The target is a methyltransferase domain-containing protein from Enterococcus.

Target sequence: MIREIKMEVPMFSQSQDSIWLDDHIAPKMLAAHLDSEFDGATRNSEYISQSMKWLTQKCPVQEFPKLLDLGCGPGIYAEKFCEAGYQVKGIDFSELSIAYAKNSAKEKDYTIDYQCGDYLTADLGKEQYDVIVLIYCDLGVFSPTDRQRIFQKVYRALKPGGRFIFDVFTPQKYAAFEEANTWQVEEDNFWTKEKCIHLSAQKTYPGTTTYLDQHYLLYPDSFKEFFIWETVFAEEELLAELKKIGFASNEICGDLLGRPSMVESETLCFVVEK

Starting minibinder sequence: SREERRERLEPALRFLNLQLKEEGVFLLDDFNDTEEDVEVLMDYARDNPQYQEGYEFAKLFMQ

All structures here are computed rather than measured, so read every effect on binding as a prediction.

Does A12->F + L18->F + F61->Y in the binder raise, lower, or preserve binding to the target?

Result: Lowers it sharply, by prediction. On binder helix 1, F12 reaches beyond target I197 to W183 and L199, but F18 loses target M7. On helix 3, Y61 hydrogen-bonds to the backbone of target L218 and gives up I197. Binder Q19 also shifts its hydrogen bond from the backbone of target W183 to the side chain. The added bulk may disturb the fit, though no single mutation can be blamed. The starting sequence remains the working design.

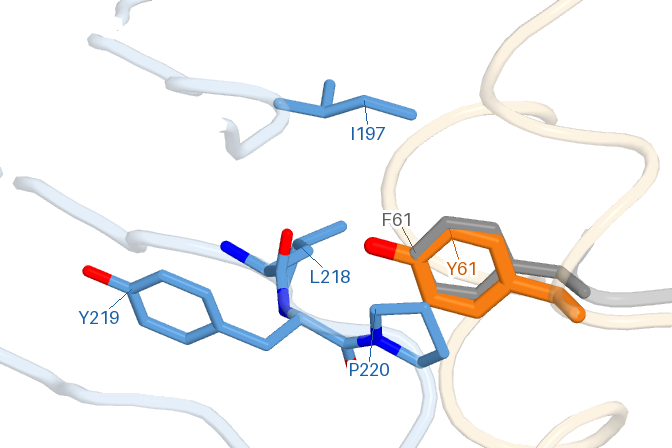
F61->Y, with the old side chain in gray, the new one in orange, and target I197, L218, Y219 and P220 in blue. Here and below, any dashes link polar atoms that lie close in one sampled model; some don't hold up in repeat predictions, and the text doesn't count them.

How would you rate R8->I + F15->V + G54->M as a modification to binding?

Result: Harmful, the prediction says. Binder I8 gains nonpolar contact with target I2 and L218, but cannot make arginine's hydrogen bond to the P220 backbone. Binder V15 and M54 both meet target W183, while binder Q19 and Y51 stop packing against it. The new contacts apparently fail to repay the losses, and we set this candidate aside.

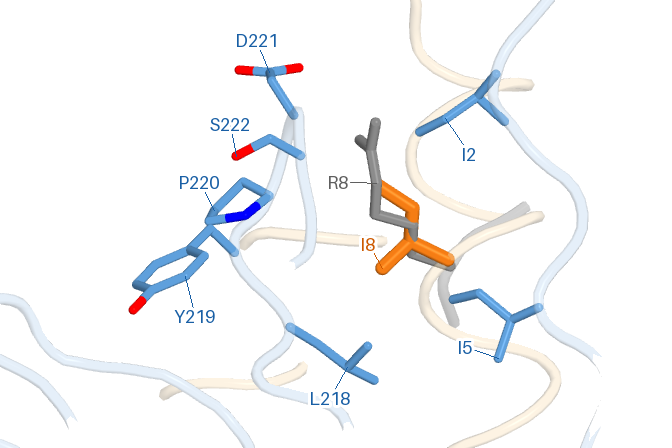
R8->I beside target I2, L218, P220, D221 and S222.

After R8->T + F15->V + Y51->I, how well does this binder bind?

Result: Far less well than before, as modelled. The short T8 loses the hydrogen bond to target P220 and the packing against D221 and S222. Binder V15 reaches target W183, but I51 only grazes that ring, where tyrosine rests against it. Either loss could matter, and the working design stays.

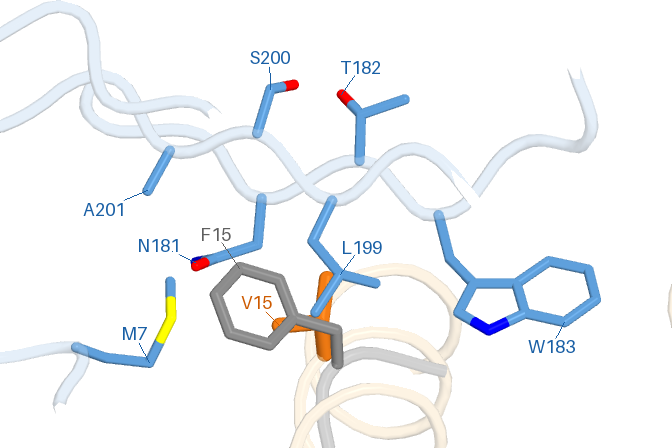
F15->V among target M7, N181, T182, W183 and L199.

Does F15->V alone weaken or strengthen binding?

Result: Strengthens it, by prediction. Valine keeps target M7 and L199 and trades S200 and A201 for N181 and T182, while binder A12 moves from target I197 to L199. A smaller hydrophobic residue may let helix 1 settle differently. This also suggests that the accompanying mutations cause the trouble in the previous two candidates. F15->V enters the working design.

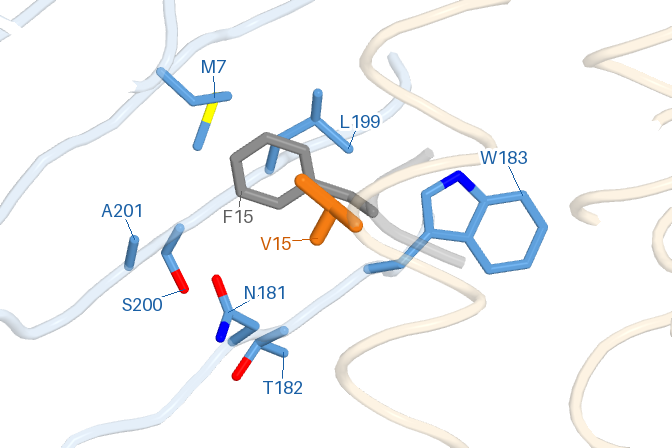
F15->V with target M7, N181, T182, L199, S200 and A201.

Will E4->Q + V15->F + G54->L raise, lower, or preserve binding?

Result: Lowers predicted binding greatly. Binder Q4 lets go of target I2, and F15 regains S200 and A201, reversing the mutation just adopted. Binder L54 presses against target W183 and I197, where glycine makes hardly any contact. We cannot separate these effects here, and none of the mutations is kept.

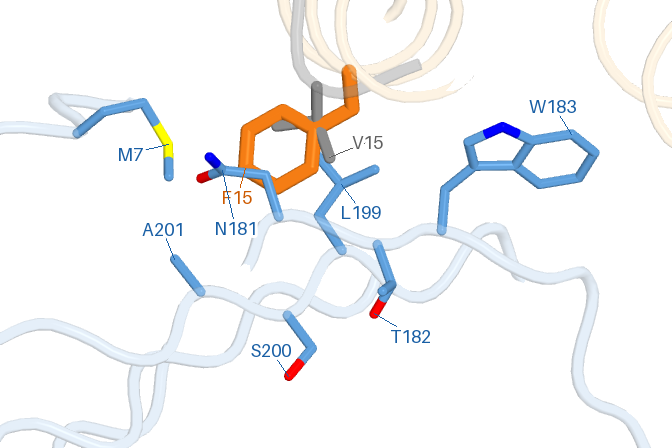
V15->F near target M7, N181, L199, S200 and A201.

How does E4->L + A12->G + E53->W rate as a change to binding?

Result: Very harmful, in the prediction. The candidate cannot be placed reliably on the target, so its contacts are unknown. We can say that tryptophan removes the charge behind binder E53's salt bridge to target K195, and that glycine removes the A12 methyl group touching target L199. Glycine also tends to destabilize helices. The working design stands.

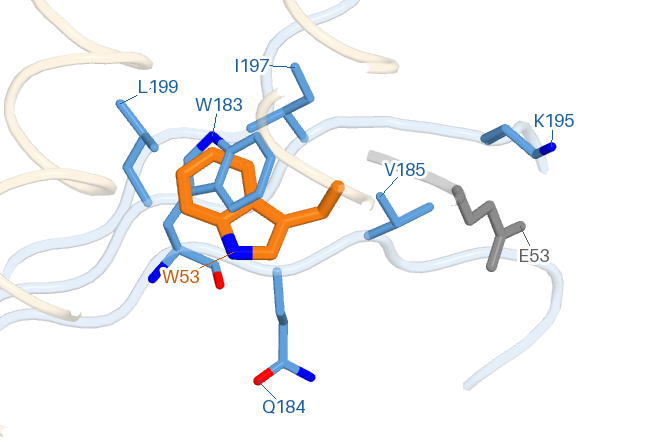
E53->W laid onto the earlier design's pose, near target W183, V185 and K195.

After G54->L alone, how well does the binder bind?

Result: Much less well, as computed. Binder G54 only brushes target W183 and V185, whereas leucine lies against W183 and I197. Contacts along helix 1 change too: binder V15 loses target M7, and binder Q19 loses target T182. A plausible reading is that glycine leaves room for a close approach, which a large side chain obstructs. We keep G54.

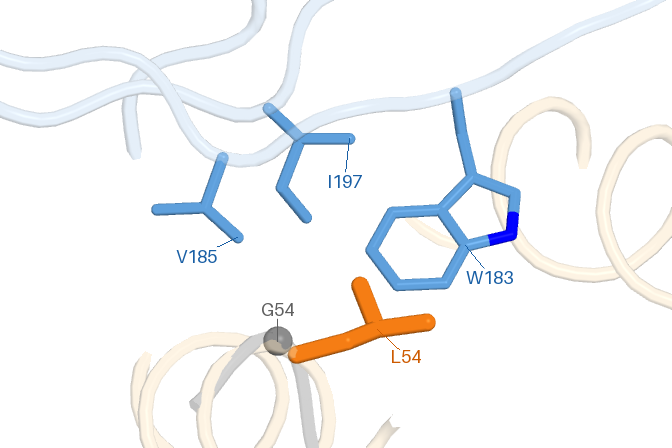
G54->L facing target W183, V185 and I197.

Does Q19->R + E22->M + E53->F weaken or strengthen binding?

Result: Weakens it severely, by prediction. No dependable bound arrangement emerges. In the working design, Q19 hydrogen-bonds to the backbone of target W183, E22 hydrogen-bonds to target N181, and E53 pairs with target K195. Replacing all these polar partners together may remove what aligns the binder, and the candidate is dropped.

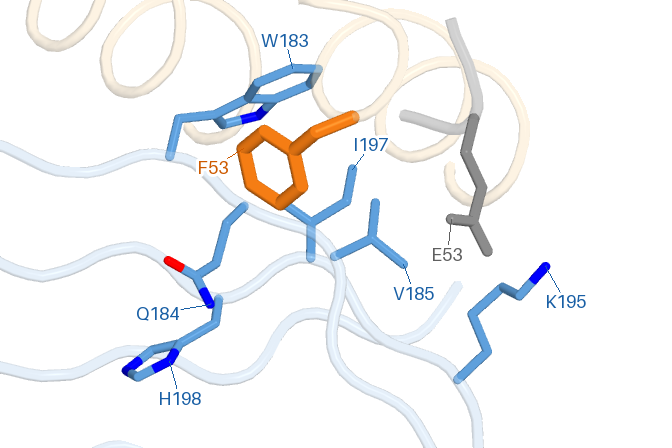
E53->F laid onto the earlier design's pose, beside target V185, K195 and I197.

Is binding raised, lowered, or preserved by E4->Q + P11->F + E22->Q?

Result: Raised, according to the prediction. Where binder P11 touches only target I5, F11 spreads across I5, K6, M7, L199 and Y216. Binder Q22 retains the hydrogen bonds to target N181, and Q4 has no stable contact. An aromatic ring suits that largely hydrophobic patch, and removing proline may steady helix 1, so F11 is a likely contributor, although it is not tested alone. All three mutations join the working design.

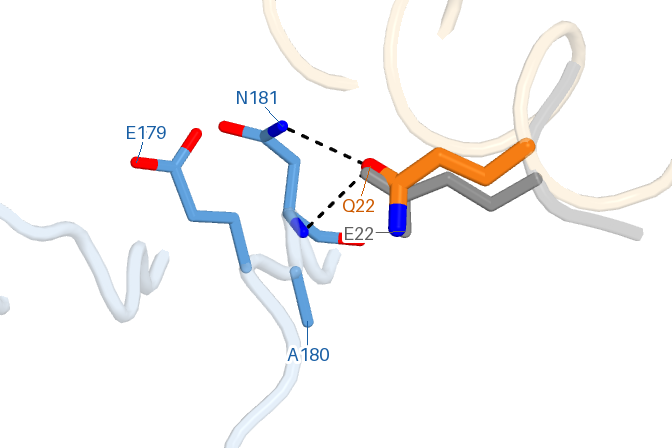
E22->Q next to target E179, A180 and N181.

How would you judge the effect of L16->F + E53->L + F57->D on binding?

Result: Predicted to be very harmful. The binder's position becomes uncertain, leaving only the old contacts to guide us. Binder L16 rests on target W183, E53 pairs with target K195, and F57 covers target K195, C196, I197 and P220. Losing both the salt bridge and that ring could loosen helix 3. Nothing carries forward.

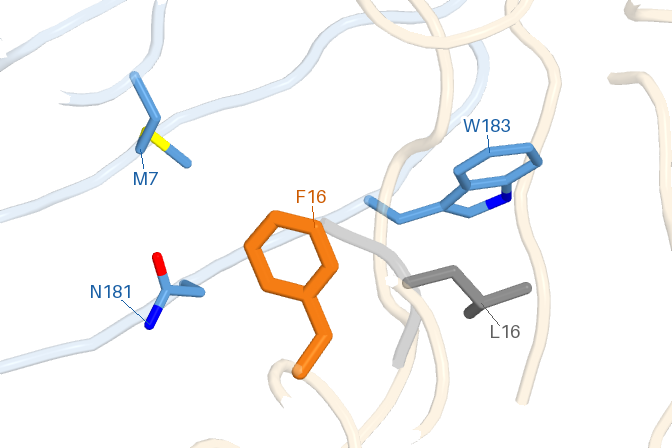
L16->F laid onto the earlier design's pose, with target M7, N181 and W183.

With Q4->W + L16->V + L18->H in place, how well does the binder bind?

Result: Far less well, as modelled. Binder W4 reaches target I2, V16 still touches target W183, and H18 forms a hydrogen bond to target N181. Meanwhile binder Q22 loses its own hydrogen bonds to N181 and its contact with target A180. Histidine may be displacing a better partner, though the other mutations could contribute. The working design is unchanged.

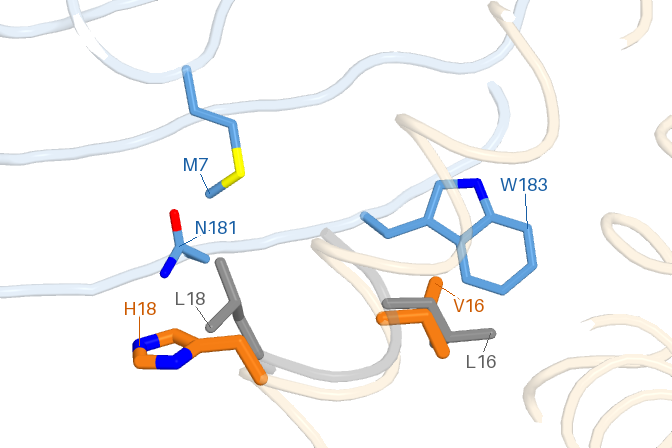
L18->H + L16->V alongside target M7, N181 and W183.

Does F11->M + L13->F + Q19->V weaken or strengthen binding?

Result: Weakens predicted binding greatly. There is no trustworthy placement from which to read new contacts. The mutations remove binder F11's broadly packed ring, enlarge a residue that only skims target W183, and delete the Q19 amide that bonds to that tryptophan's backbone. Any of these might matter, and we keep none.

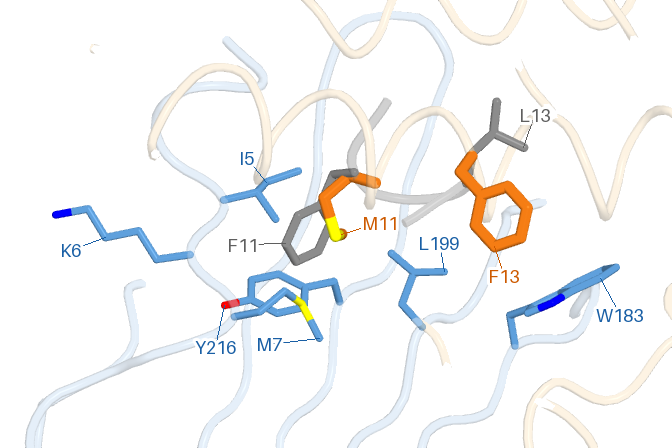
F11->M + L13->F with target I5, M7, W183, L199 and Y216.

Would R8->I + A12->V + G54->F raise, lower, or preserve binding?

Result: Lower it steeply, by prediction. Binder I8 again lacks the hydrogen bond to target P220, and V12 meets target I197 and L218 instead of L199. Binder F54 sits against target W183 and I197, just as the unfavorable leucine does, so crowding there is a reasonable suspicion. The candidate is set aside.

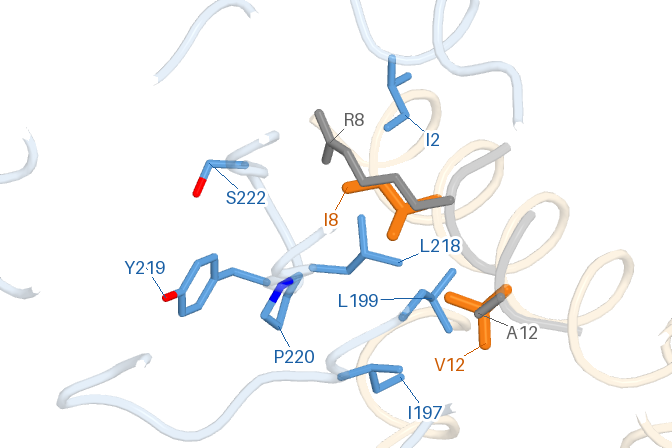
R8->I + A12->V near target I197, L199, L218, P220 and S222.

How would you rate V15->N + Q22->M + F61->I for binding?

Result: Very harmful, as computed. Polar N15 loses target M7, and M22 cannot reproduce glutamine's hydrogen bonds to target N181. Binder I61 scarcely reaches the surface that phenylalanine covers at target I197, L218, Y219 and P220. Binder R5 and R8 gain hydrogen bonds to the target backbone, apparently too little to compensate. The working design stays.

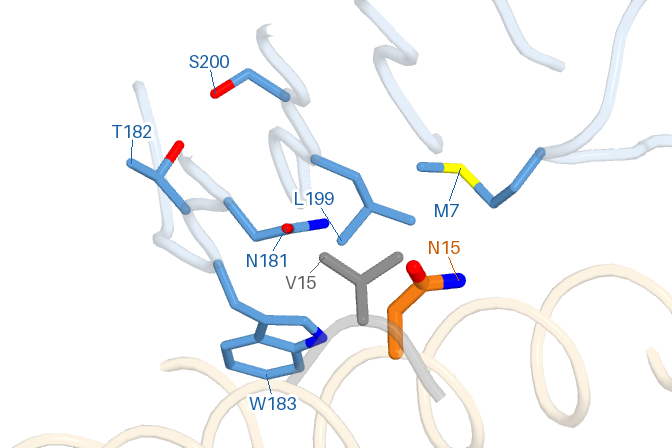
V15->N among target M7, N181, W183 and L199.

After V15->A + E53->K + F57->L, how well does this binder bind?

Result: About as well as before, by prediction. Binder A15 retains target L199 but loses M7. Binder K53 still touches target V185 without the salt bridge to K195, and binder L57 keeps target K195, C196 and I197 but loses P220. Gains elsewhere, including binder F11 against target L218, may offset this. The salt bridge thus looks dispensable here, but with no clear gain we retain the working design.

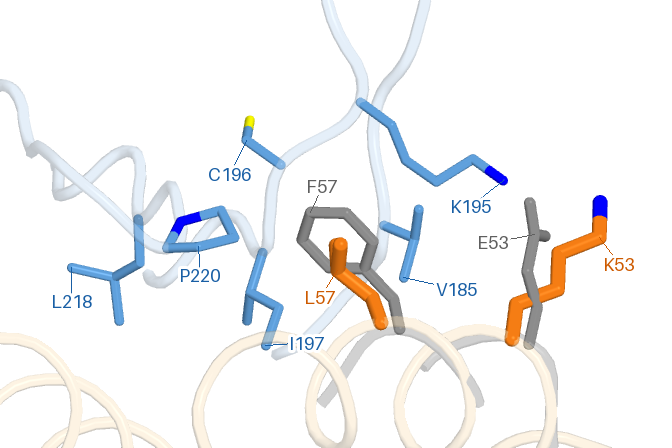
F57->L + E53->K facing target V185, K195, C196, I197 and P220.

Does V15->F + Q19->L + A58->M weaken or strengthen binding?

Result: Strengthens it, as modelled. Binder F15 adds target N181, W183 and S200 to M7 and L199. Binder M58 lies against target W183 and I197, where alanine hardly reaches. L19 keeps target N181 but forfeits the hydrogen bond to W183, while binder R8 gains bonds to the backbones of target Y219 and S222. Since valine beats phenylalanine in the earlier single mutation, the preferred size at position 15 may depend on its neighbors, or the other two mutations may supply the gain. All three enter the working design.

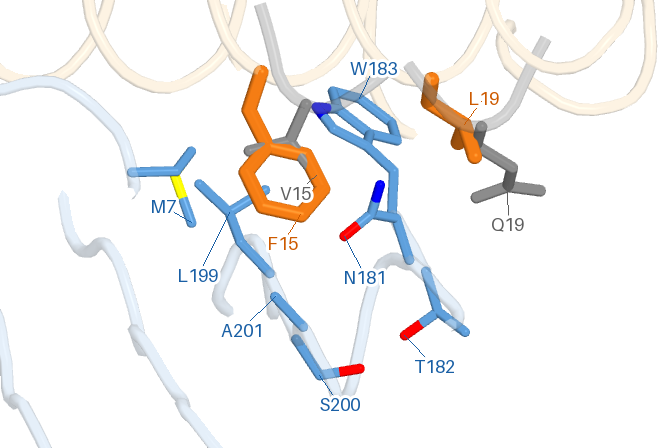
V15->F + Q19->L with target M7, N181, W183, L199 and S200.

Does F11->I + F15->M + G54->R raise, lower, or preserve binding?

Result: Lowers it sharply, by prediction. Binder I11 touches target I5 and M7 but loses L199, Y216 and L218, while M15 keeps most of phenylalanine's partners. Binder R54 brings bulk and charge against target W183, and binder L16 loses contact with that ring. Reduced packing at 11 and crowding at 54 are both plausible causes. We discard the candidate.

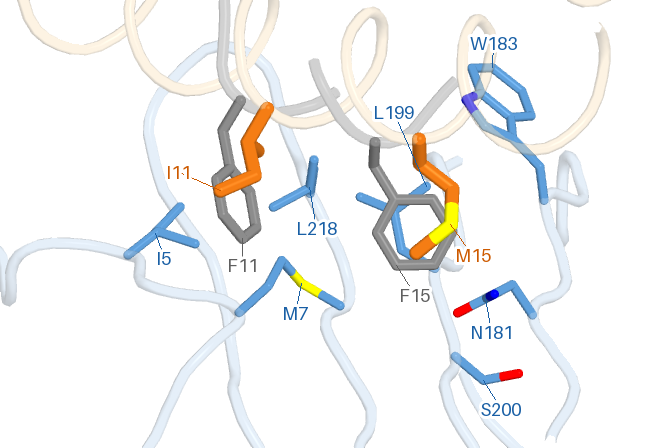
F15->M + F11->I beside target I5, M7, W183, L199 and L218.

How does F57->D alone rate as a modification to binding?

Result: Very harmful, the prediction says. Aspartate keeps contact with target K195 but forms no salt bridge, and it loses C196, I197 and P220. Leucine is tolerated here in an earlier combination, which suggests that this site needs hydrophobic coverage that a short, charged side chain cannot give. We keep F57.

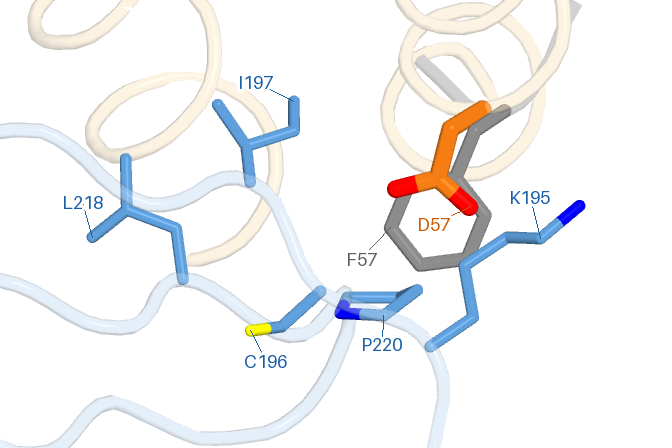
F57->D against target K195, C196, I197 and P220.

The best design overall carries E4->Q + P11->F + Q19->L + E22->Q + A58->M, with position 15 back at its original phenylalanine. It is predicted to bind far better than the start, and its interface is modelled with confidence.

Final sequence: SREQRRERLEFALRFLNLLLKQEGVFLLDDFNDTEEDVEVLMDYARDNPQYQEGYEFMKLFMQ

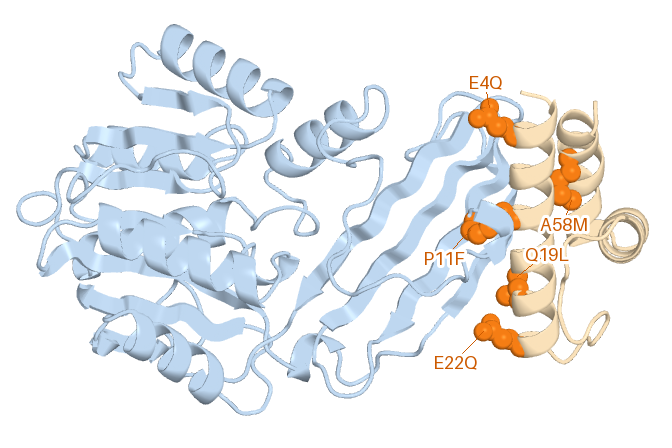
The whole final complex, with the target in pale blue, the binder in pale orange, and side chains that differ from the start as orange spheres.

What, then, does this target want from a binder? The predictions favor hydrophobic coverage from two helices. On helix 1, that means an aromatic residue at 11 against target M7, L199, Y216 and L218, a nonpolar residue at 15 over M7 and L199, and leucine at 16 against W183. On helix 3, it means substantial hydrophobic side chains at 57 and 61, covering target K195 to I197 and L218 to P220. Methionine at 58 also fits against target W183 and I197, though its apparent benefit, like that of F11 and L19, comes only from combined mutations.

Around this core, the predictions favor arginine at binder position 8 to bond with the target backbone near P220, and glutamine or glutamate at 22 to bond with target N181. The salt bridge from binder E53 and the hydrogen bond from Q19 appear negotiable. The clearest things to avoid, each supported by a single mutation, are bulk in place of binder G54 and aspartate at 57. Keeping A12 also seems prudent, although its replacements appear only alongside other mutations.